Mutating a minibinder against a bacterial polymerase nucleotidyl transferase domain-containing protein

Target sequence: MIDIEALKPQIVEKLKPLNPKRIILFGSYAYGTPSEESDLDLCIITESAGTKIEKKSKIRNALKDIVIAKDILVENEEYYLSHSDENWINTALYDARHKGKVLYEQK

Starting binder: MRLRSEADIDFPFGGYSYRLEAELLEVGGELWFRVVLRSDDGRRYVFVFPVRAADEGVEAIYRYFRERESEKLARFVARRVRKAVRRALQ

A model of the two together, with the target as the first chain:
């Protein structure tokens, strides 16, 4: 079983060099009952340039030493806020915003 | 026409790295899932099924892998497909 509390600071350390605005843990590790087969669900809010595919690739590479199934969402803040309000209930972004745990937020 | 990605998951299994992508499509006024699974050794699998038959689609994917690969991989894949289905449905 993964020790999520020990993993949280490692995730932040590995992703901070990519200058994320926000790193959000969601899914079973944040508000559910994780199992041996659960994904690490992360939503990264970033204003970095590049395609979504390029941004996800950099994030996956930064986390490559954390050997667990990973579900990675990457959005800019405008998209995140406009697609996670009450019109978007029961979506991944809505859950990340309203039920997720913010691991890191840039100020 | 592709409406949105519902899951984009990488996972290690059996010494390989797999990437699962599930997306929602609109075809003829009806919603469909397209699920693509790729392994780092070049294997690629594509499944398409209507949202209204999502449970049958997940079961078919499970049986496909159970019969051709292994029970354990079948469960891993089906779990992730079911996750994508739940996101799209509510």
């Amino acid at each position: 079983m993964i020790d999520i509390e020990a993993l949280k600071p490692q995730i932040v350390e590995k992703l901070k060099p990519l200058n994320p605005k926000r790193i959000i843990l969601f899914g079973s590790y944040a508000y559910g009952t994780p199992s041996e087969e659960s994904d690490l669900d992360l939503c990264i809010i970033t204003e970095s340039a590049g395609t979504k595919i390029e941004k996800k690739s950099k994030i996956r590479n930064a986390l490559k030493d954390i050997v667990i199934a990973k579900d990675i969402l990457v959005e800019n803040e405008e998209y995140y806020l406009s697609h996670s309000d009450e019109n978007w209930i029961n979506t991944a972004l809505y859950d990340a915003r309203h039920k997720g745990k913010v691991l890191y937020e840039q100020k | 026409m592709r409406l949105r990605s519902e899951a984009d998951i990488d996972f290690p299994f059996g010494g390989y790295s797999y990437r699962l992508e599930a997306e929602l499509l609109e075809v003829g006024g009806e919603l469909w899932f397209r699920v693509v699974l790729r392994s780092d050794d070049g294997r690629r699998y594509v499944f398409v099924f209507p949202v209204r038959a999502a449970d049958e689609g997940v079961e078919a994917i499970y049986r496909y892998f159970r019969e051709r690969e292994s029970e354990k991989l079948a469960r891993f894949v089906a779990r992730r497909v079911r996750k994508a289905v739940r996101r799209a449905l509510q």

All structures and binding outcomes here are computed, and none has been checked by experiment.

1. Swapping isoleucine 9 to methionine, arginine 80 to lysine and arginine 87 to lysine is predicted to leave a much weaker binder, with no reliable placement on the target. In the starting binder, Ile9 and Arg87 contact target Asp71, while Arg80 pairs with target Asp39 and hydrogen-bonds to the Glu37 backbone. Lysine keeps the charge, so arginine's reach and hydrogen bonding may matter, though Met9 could also be responsible.

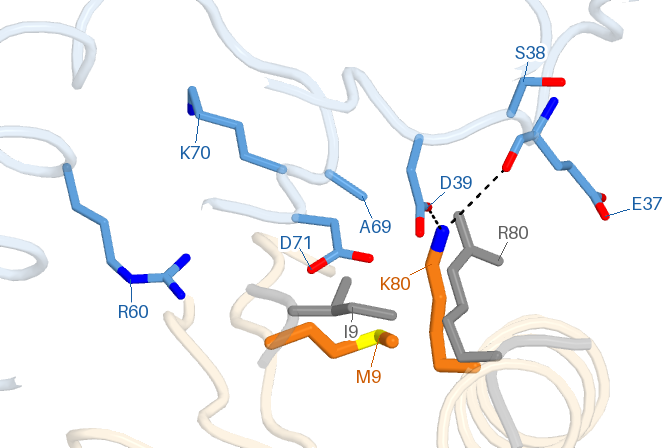
Arginine 80 to lysine and isoleucine 9 to methionine near target Glu37, Asp39 and Asp71, with old side chains gray, new ones orange and target residues blue. Throughout, dashed lines are the polar contacts of just the one model drawn; the text counts only contacts that most of the models share.

2. Given aspartate 10 to tryptophan and arginine 80 to asparagine, predicted binding drops sharply. Binder Asp10 forms salt bridges with target Arg60 and Lys70, and Arg80 forms one with target Asp39. Neither replacement is charged, which may be why the model no longer settles on a pose.

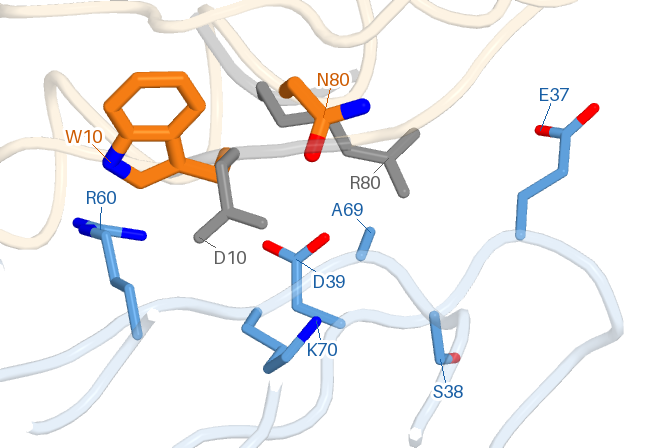
Aspartate 10 to tryptophan and arginine 80 to asparagine, overlaid on the earlier pose near target Asp39, Arg60 and Lys70.

3. Per the model, aspartate 8 to lysine with glutamine 90 to threonine probably lowers affinity a great deal. The binding mode becomes uncertain. Binder Asp8 pairs with target Arg60, so a lysine there plausibly turns attraction into repulsion. The effect of changing Gln90, which rests against target Asn90, cannot be separated out.

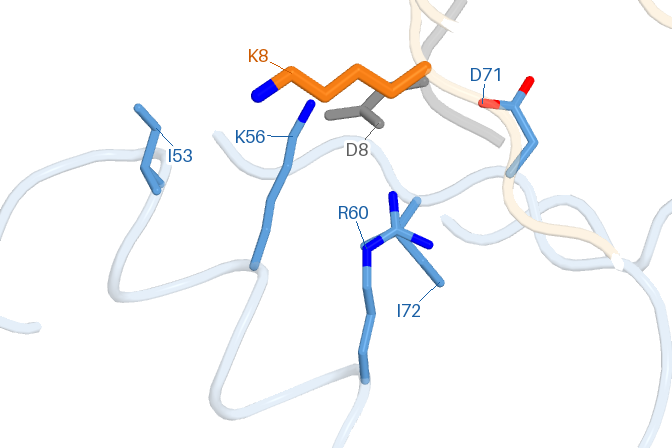
Aspartate 8 to lysine, overlaid on the earlier pose near target Lys56 and Arg60.

4. Arginine 4 to phenylalanine with phenylalanine 11 to leucine, compared with the starting design, is predicted to reduce affinity greatly. No dependable complex emerges. Binder Arg4 has no steady target contact, whereas Phe11 lies against target Ala69, making the lost ring the more obvious suspect.

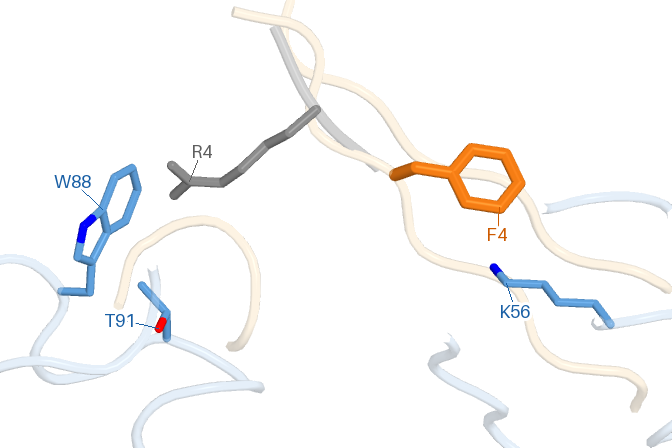
Arginine 4 to phenylalanine, overlaid on the earlier pose near target Lys56, Trp88 and Thr91.

5. Next come phenylalanine 11 to serine and arginine 80 to tyrosine. Predicted affinity is much worse, and the docking is unresolved. Serine offers little nonpolar surface to target Ala69, and tyrosine cannot form a salt bridge with target Asp39. Either loss could account for it.

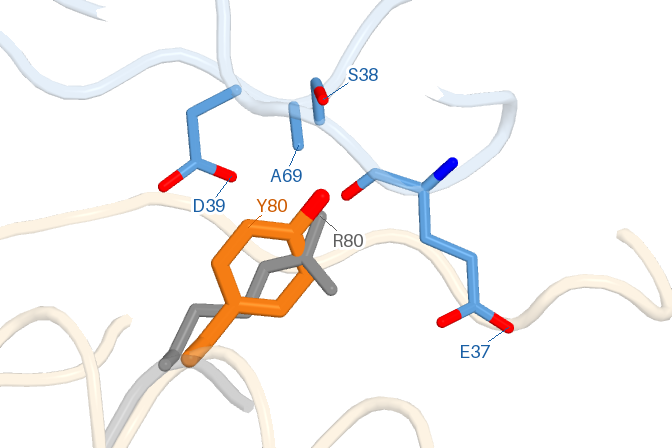
Arginine 80 to tyrosine, overlaid on the earlier pose near target Glu37, Ser38 and Asp39.

6. The glutamine 90 to glutamate variant is computed to be affinity-enhancing. The binder's last residue leaves target Asn90 to sit against Thr91 and hydrogen-bond to the Ala92 backbone. A carboxylate is a good acceptor for a backbone NH, so it may anchor the end of the chain better. Glu90 is carried forward.

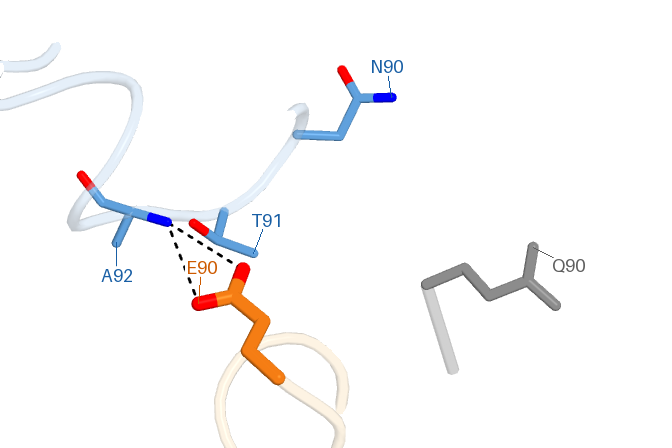
Glutamine 90 to glutamate near target Asn90, Thr91 and Ala92, with the old binder overlaid on the new pose.

7. Swapping aspartate 8 to glutamate and arginine 19 to lysine is expected to leave a far weaker binder, one the model cannot place with confidence. Both charges survive, including the positive one at binder position 19 near target Arg60. Perhaps Asp8's salt bridge to Arg60 needs the shorter side chain, but this pair does not establish that.

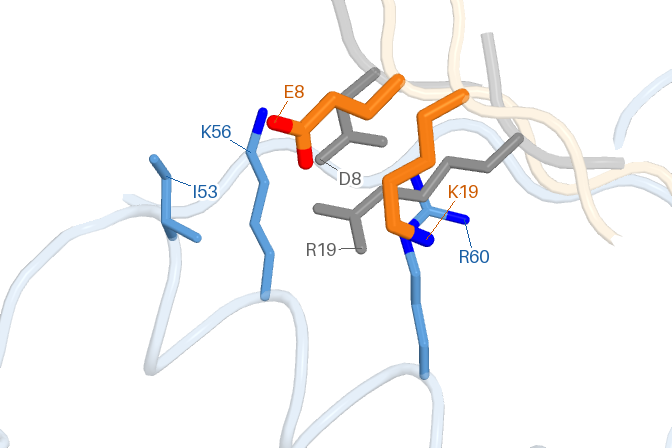
Aspartate 8 to glutamate and arginine 19 to lysine near target Ile53, Lys56 and Arg60.

8. With arginine 4 to leucine, glutamate 6 to phenylalanine and phenylalanine 76 to arginine, modelled binding rises. Binder position 6 trades a salt bridge with target Lys56 for packing against Lys52 and Ile53, whose hydrocarbon portions suit a ring. Position 76 goes from simply leaning on target Glu37 to forming a salt bridge with it. Leu4, like Arg4, makes no lasting contact. The credit cannot be divided, and all three mutations are kept.

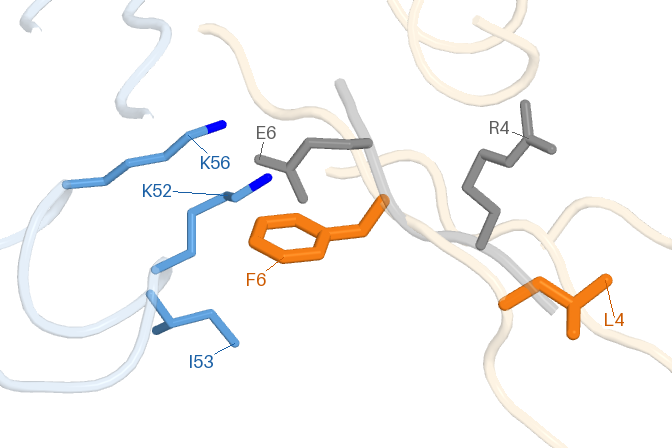
Glutamate 6 to phenylalanine and arginine 4 to leucine near target Lys52, Ile53 and Lys56.

9. According to the model, phenylalanine 6 to tyrosine with arginine 87 to tryptophan probably lowers affinity steeply. The pose is no longer trustworthy. Tryptophan cannot reproduce binder Arg87's salt bridge to target Asp71 and may crowd target Ala92. Tyrosine's hydroxyl could also fit poorly where Phe6 meets target Lys52 and Ile53.

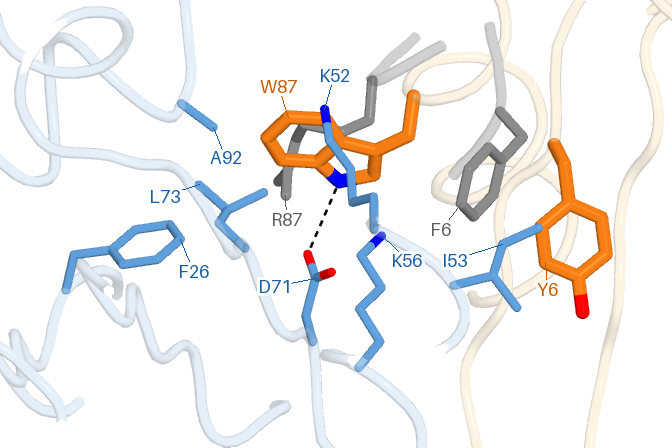
Arginine 87 to tryptophan and phenylalanine 6 to tyrosine near target Lys52, Ile53, Asp71 and Ala92.

10. Tyrosine 16 to histidine with arginine 19 to histidine, compared with the best design so far, is predicted to enhance affinity. Binder Arg19 holds a positive charge close to target Arg60, while the mostly neutral His19 only grazes it. Relief of that repulsion is a reasonable inference, although His16 could contribute despite having no steady target contact before or after. Both histidines stay.

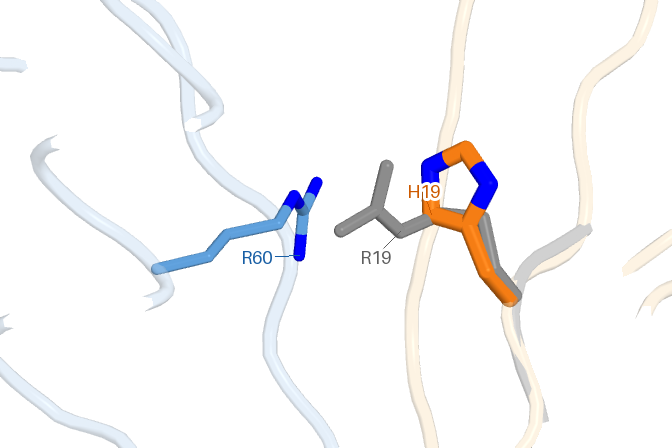
Arginine 19 to histidine near target Arg60.

11. Next is aspartate 10 to asparagine. Predicted affinity worsens. The binder's salt bridge to target Arg60 becomes a hydrogen bond, and the packing there remains. The backbone-to-backbone bond with target Lys70 also holds, but an additional hydrogen bond to that backbone disappears. Whether these losses cause the decline is uncertain, and Asp10 stays.

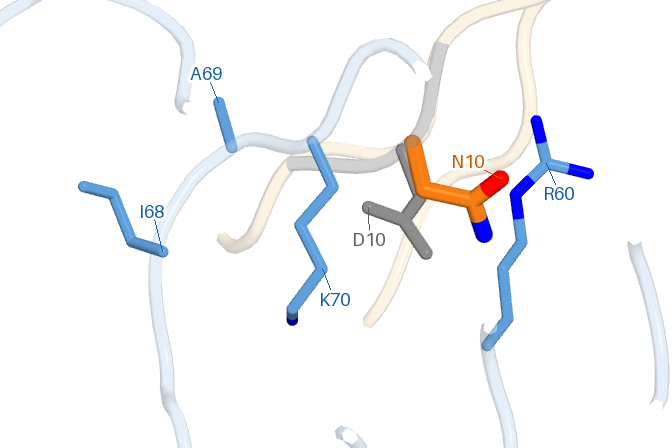
Aspartate 10 to asparagine near target Arg60, Ala69 and Lys70.

12. The alanine 53 to leucine variant is modelled as roughly affinity-preserving. This binder loop position does not steadily touch the target with either side chain, so the extra bulk presumably has nothing to engage. The mutation is not adopted.

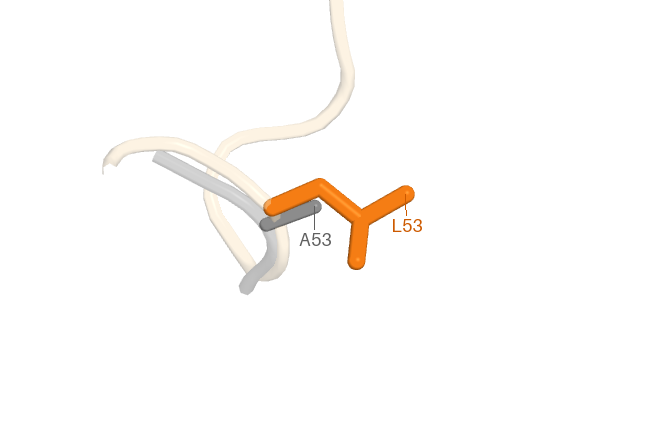
Alanine 53 to leucine, with no target residue close enough to draw.

13. Swapping isoleucine 9 to threonine and arginine 87 to alanine should, by prediction, leave a much weaker binder. No convincing pose remains. Both original residues meet target Asp71, Ile9 by packing and Arg87 by a salt bridge, so shortening them together probably strips support from that spot.

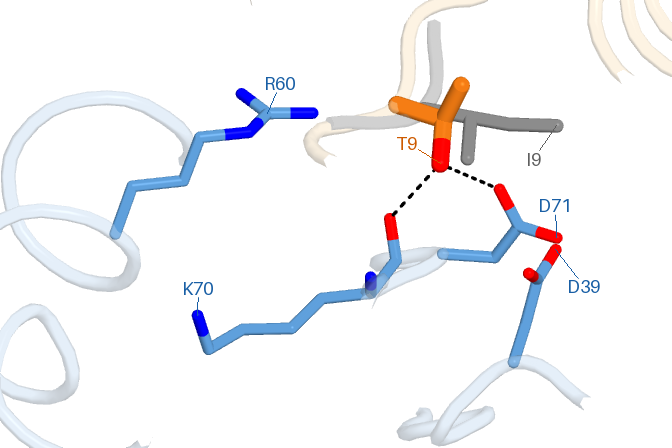
Isoleucine 9 to threonine near target Asp39, Arg60, Lys70 and Asp71.

14. Given aspartate 8 to isoleucine, phenylalanine 11 to methionine and arginine 76 to asparagine, computed binding falls a long way. Position 8 loses its salt bridges to target Lys56 and Arg60 and only brushes Asp39 and Ala69 to Asp71. Met11 still touches target Ala69, and Asn76 touches target Glu37 without the salt bridge. The binder's first strand appears to slip: Phe6 leaves target Lys52 and Ile53 for Asp71, while Ile9 leaves Asp71 for Arg60 and the Lys70 backbone. The lost charges may have helped hold it in register.

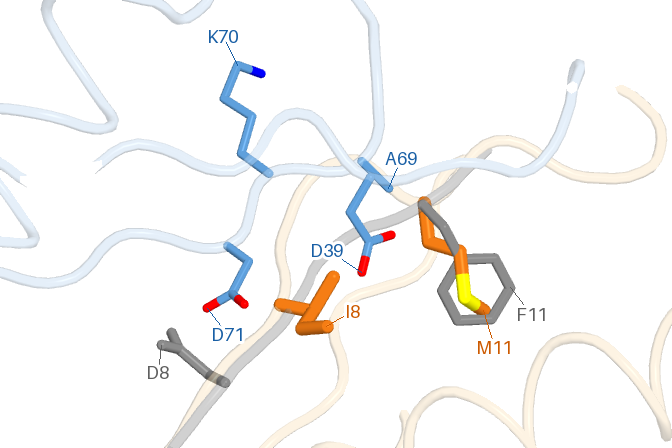
Aspartate 8 to isoleucine and phenylalanine 11 to methionine near target Asp39, Ala69, Lys70 and Asp71, with the old binder overlaid on the new pose.

15. Per the model, aspartate 8 to asparagine, arginine 87 to histidine and glutamate 90 to tyrosine together probably cut affinity severely. The binder's position becomes unclear. Three charged groups go at once, those engaging target Lys56 and Arg60, Asp71, and the Ala92 backbone, so no single mutation can be blamed.

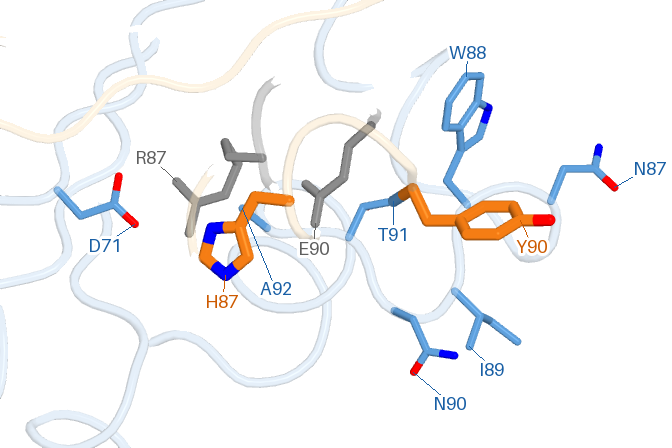
Glutamate 90 to tyrosine and arginine 87 to histidine near target Asp71, Thr91 and Ala92.

16. Aspartate 10 to serine, compared with the best design so far, is predicted to leave affinity about level. Like Asn10, Ser10 hydrogen-bonds to target Arg60 and keeps the backbone pairing with target Lys70, so the lost charge alone cannot explain asparagine's decline. Binder His19 now packs against Arg60, which may compensate. Asp10 is retained.

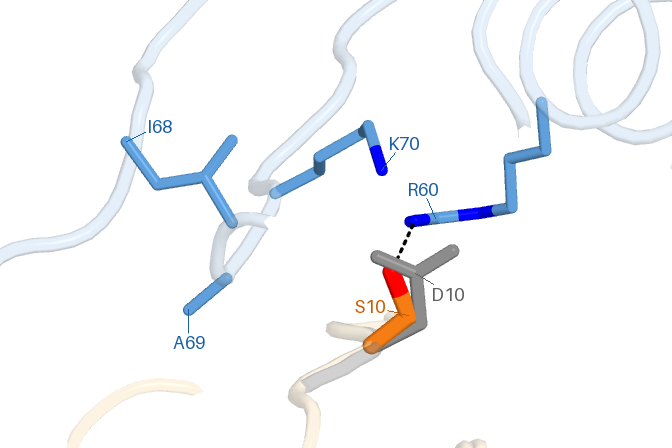
Aspartate 10 to serine near target Arg60, Ala69 and Lys70.

17. The mutation here is arginine 80 to leucine. Predicted affinity worsens dramatically, and the model finds no secure arrangement. Leucine can supply neither the salt bridge to target Asp39 nor the side-chain hydrogen bond to the Glu37 backbone. Because it is the only change, binder Arg80 looks important in its own right, consistent with the variants carrying lysine, asparagine or tyrosine there.

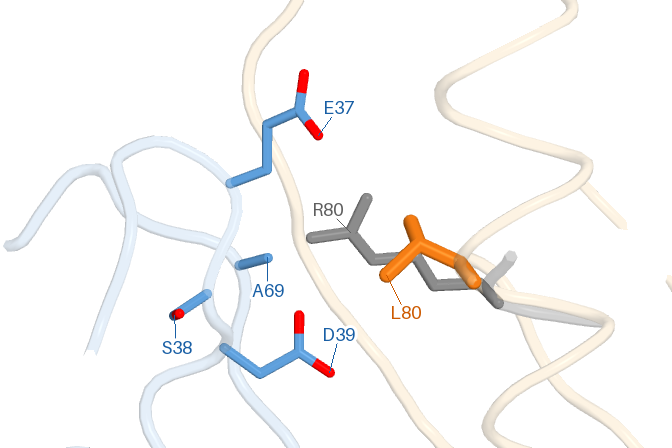
Arginine 80 to leucine near target Glu37, Ser38 and Asp39.

The best design overall is variant 10, which carries Leu4, Phe6, His16, His19, Arg76 and Glu90. It has a confidently modelled interface and is predicted to bind far better than the start.

Final binder: MRLLSFADIDFPFGGHSYHLEAELLEVGGELWFRVVLRSDDGRRYVFVFPVRAADEGVEAIYRYFRERESEKLARRVARRVRKAVRRALE

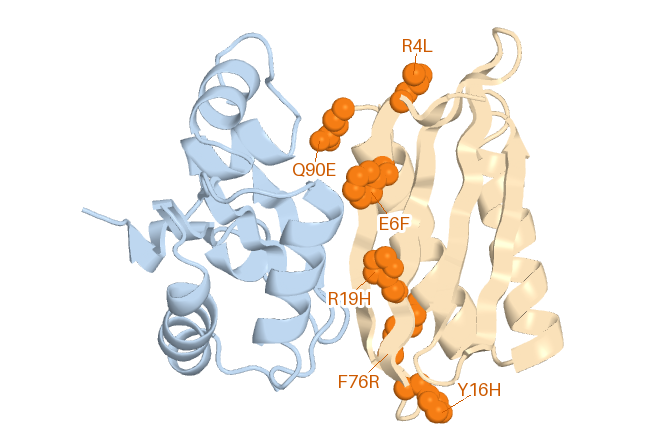
The whole final complex, with the target pale blue, the binder pale orange and side chains that differ from the start as orange spheres.

The predictions favor a binder that matches two oppositely charged patches on this target. The acidic patch of Glu37, Asp39 and Asp71 takes long, positive side chains from the binder's second helix: Arg76, Arg79, Arg80, Lys83 and Arg87. Arg80 has the most direct evidence, while Arg79 and Lys83 are never varied. The basic patch of target Lys56 and Arg60 suits Asp8 on the binder's first strand. Position 10 pairs its backbone with target Lys70 and accepts aspartate or serine better than asparagine.

Nonpolar packing completes the favored interface, with binder Phe6 on target Lys52 and Ile53, Ile9 against Asp71, and Phe11 and Pro12 along Val67 to Ala69. Binder Glu90 holds the chain end against the target's Ala92 backbone.

The predictions argue against replacing Arg80 and, less directly, against placing positive charge near target Arg60. Every variant that alters binder Asp8, Ile9, Phe11 or Arg87 is also predicted to bind far worse, even with conservative swaps, though these positions are only ever changed alongside others.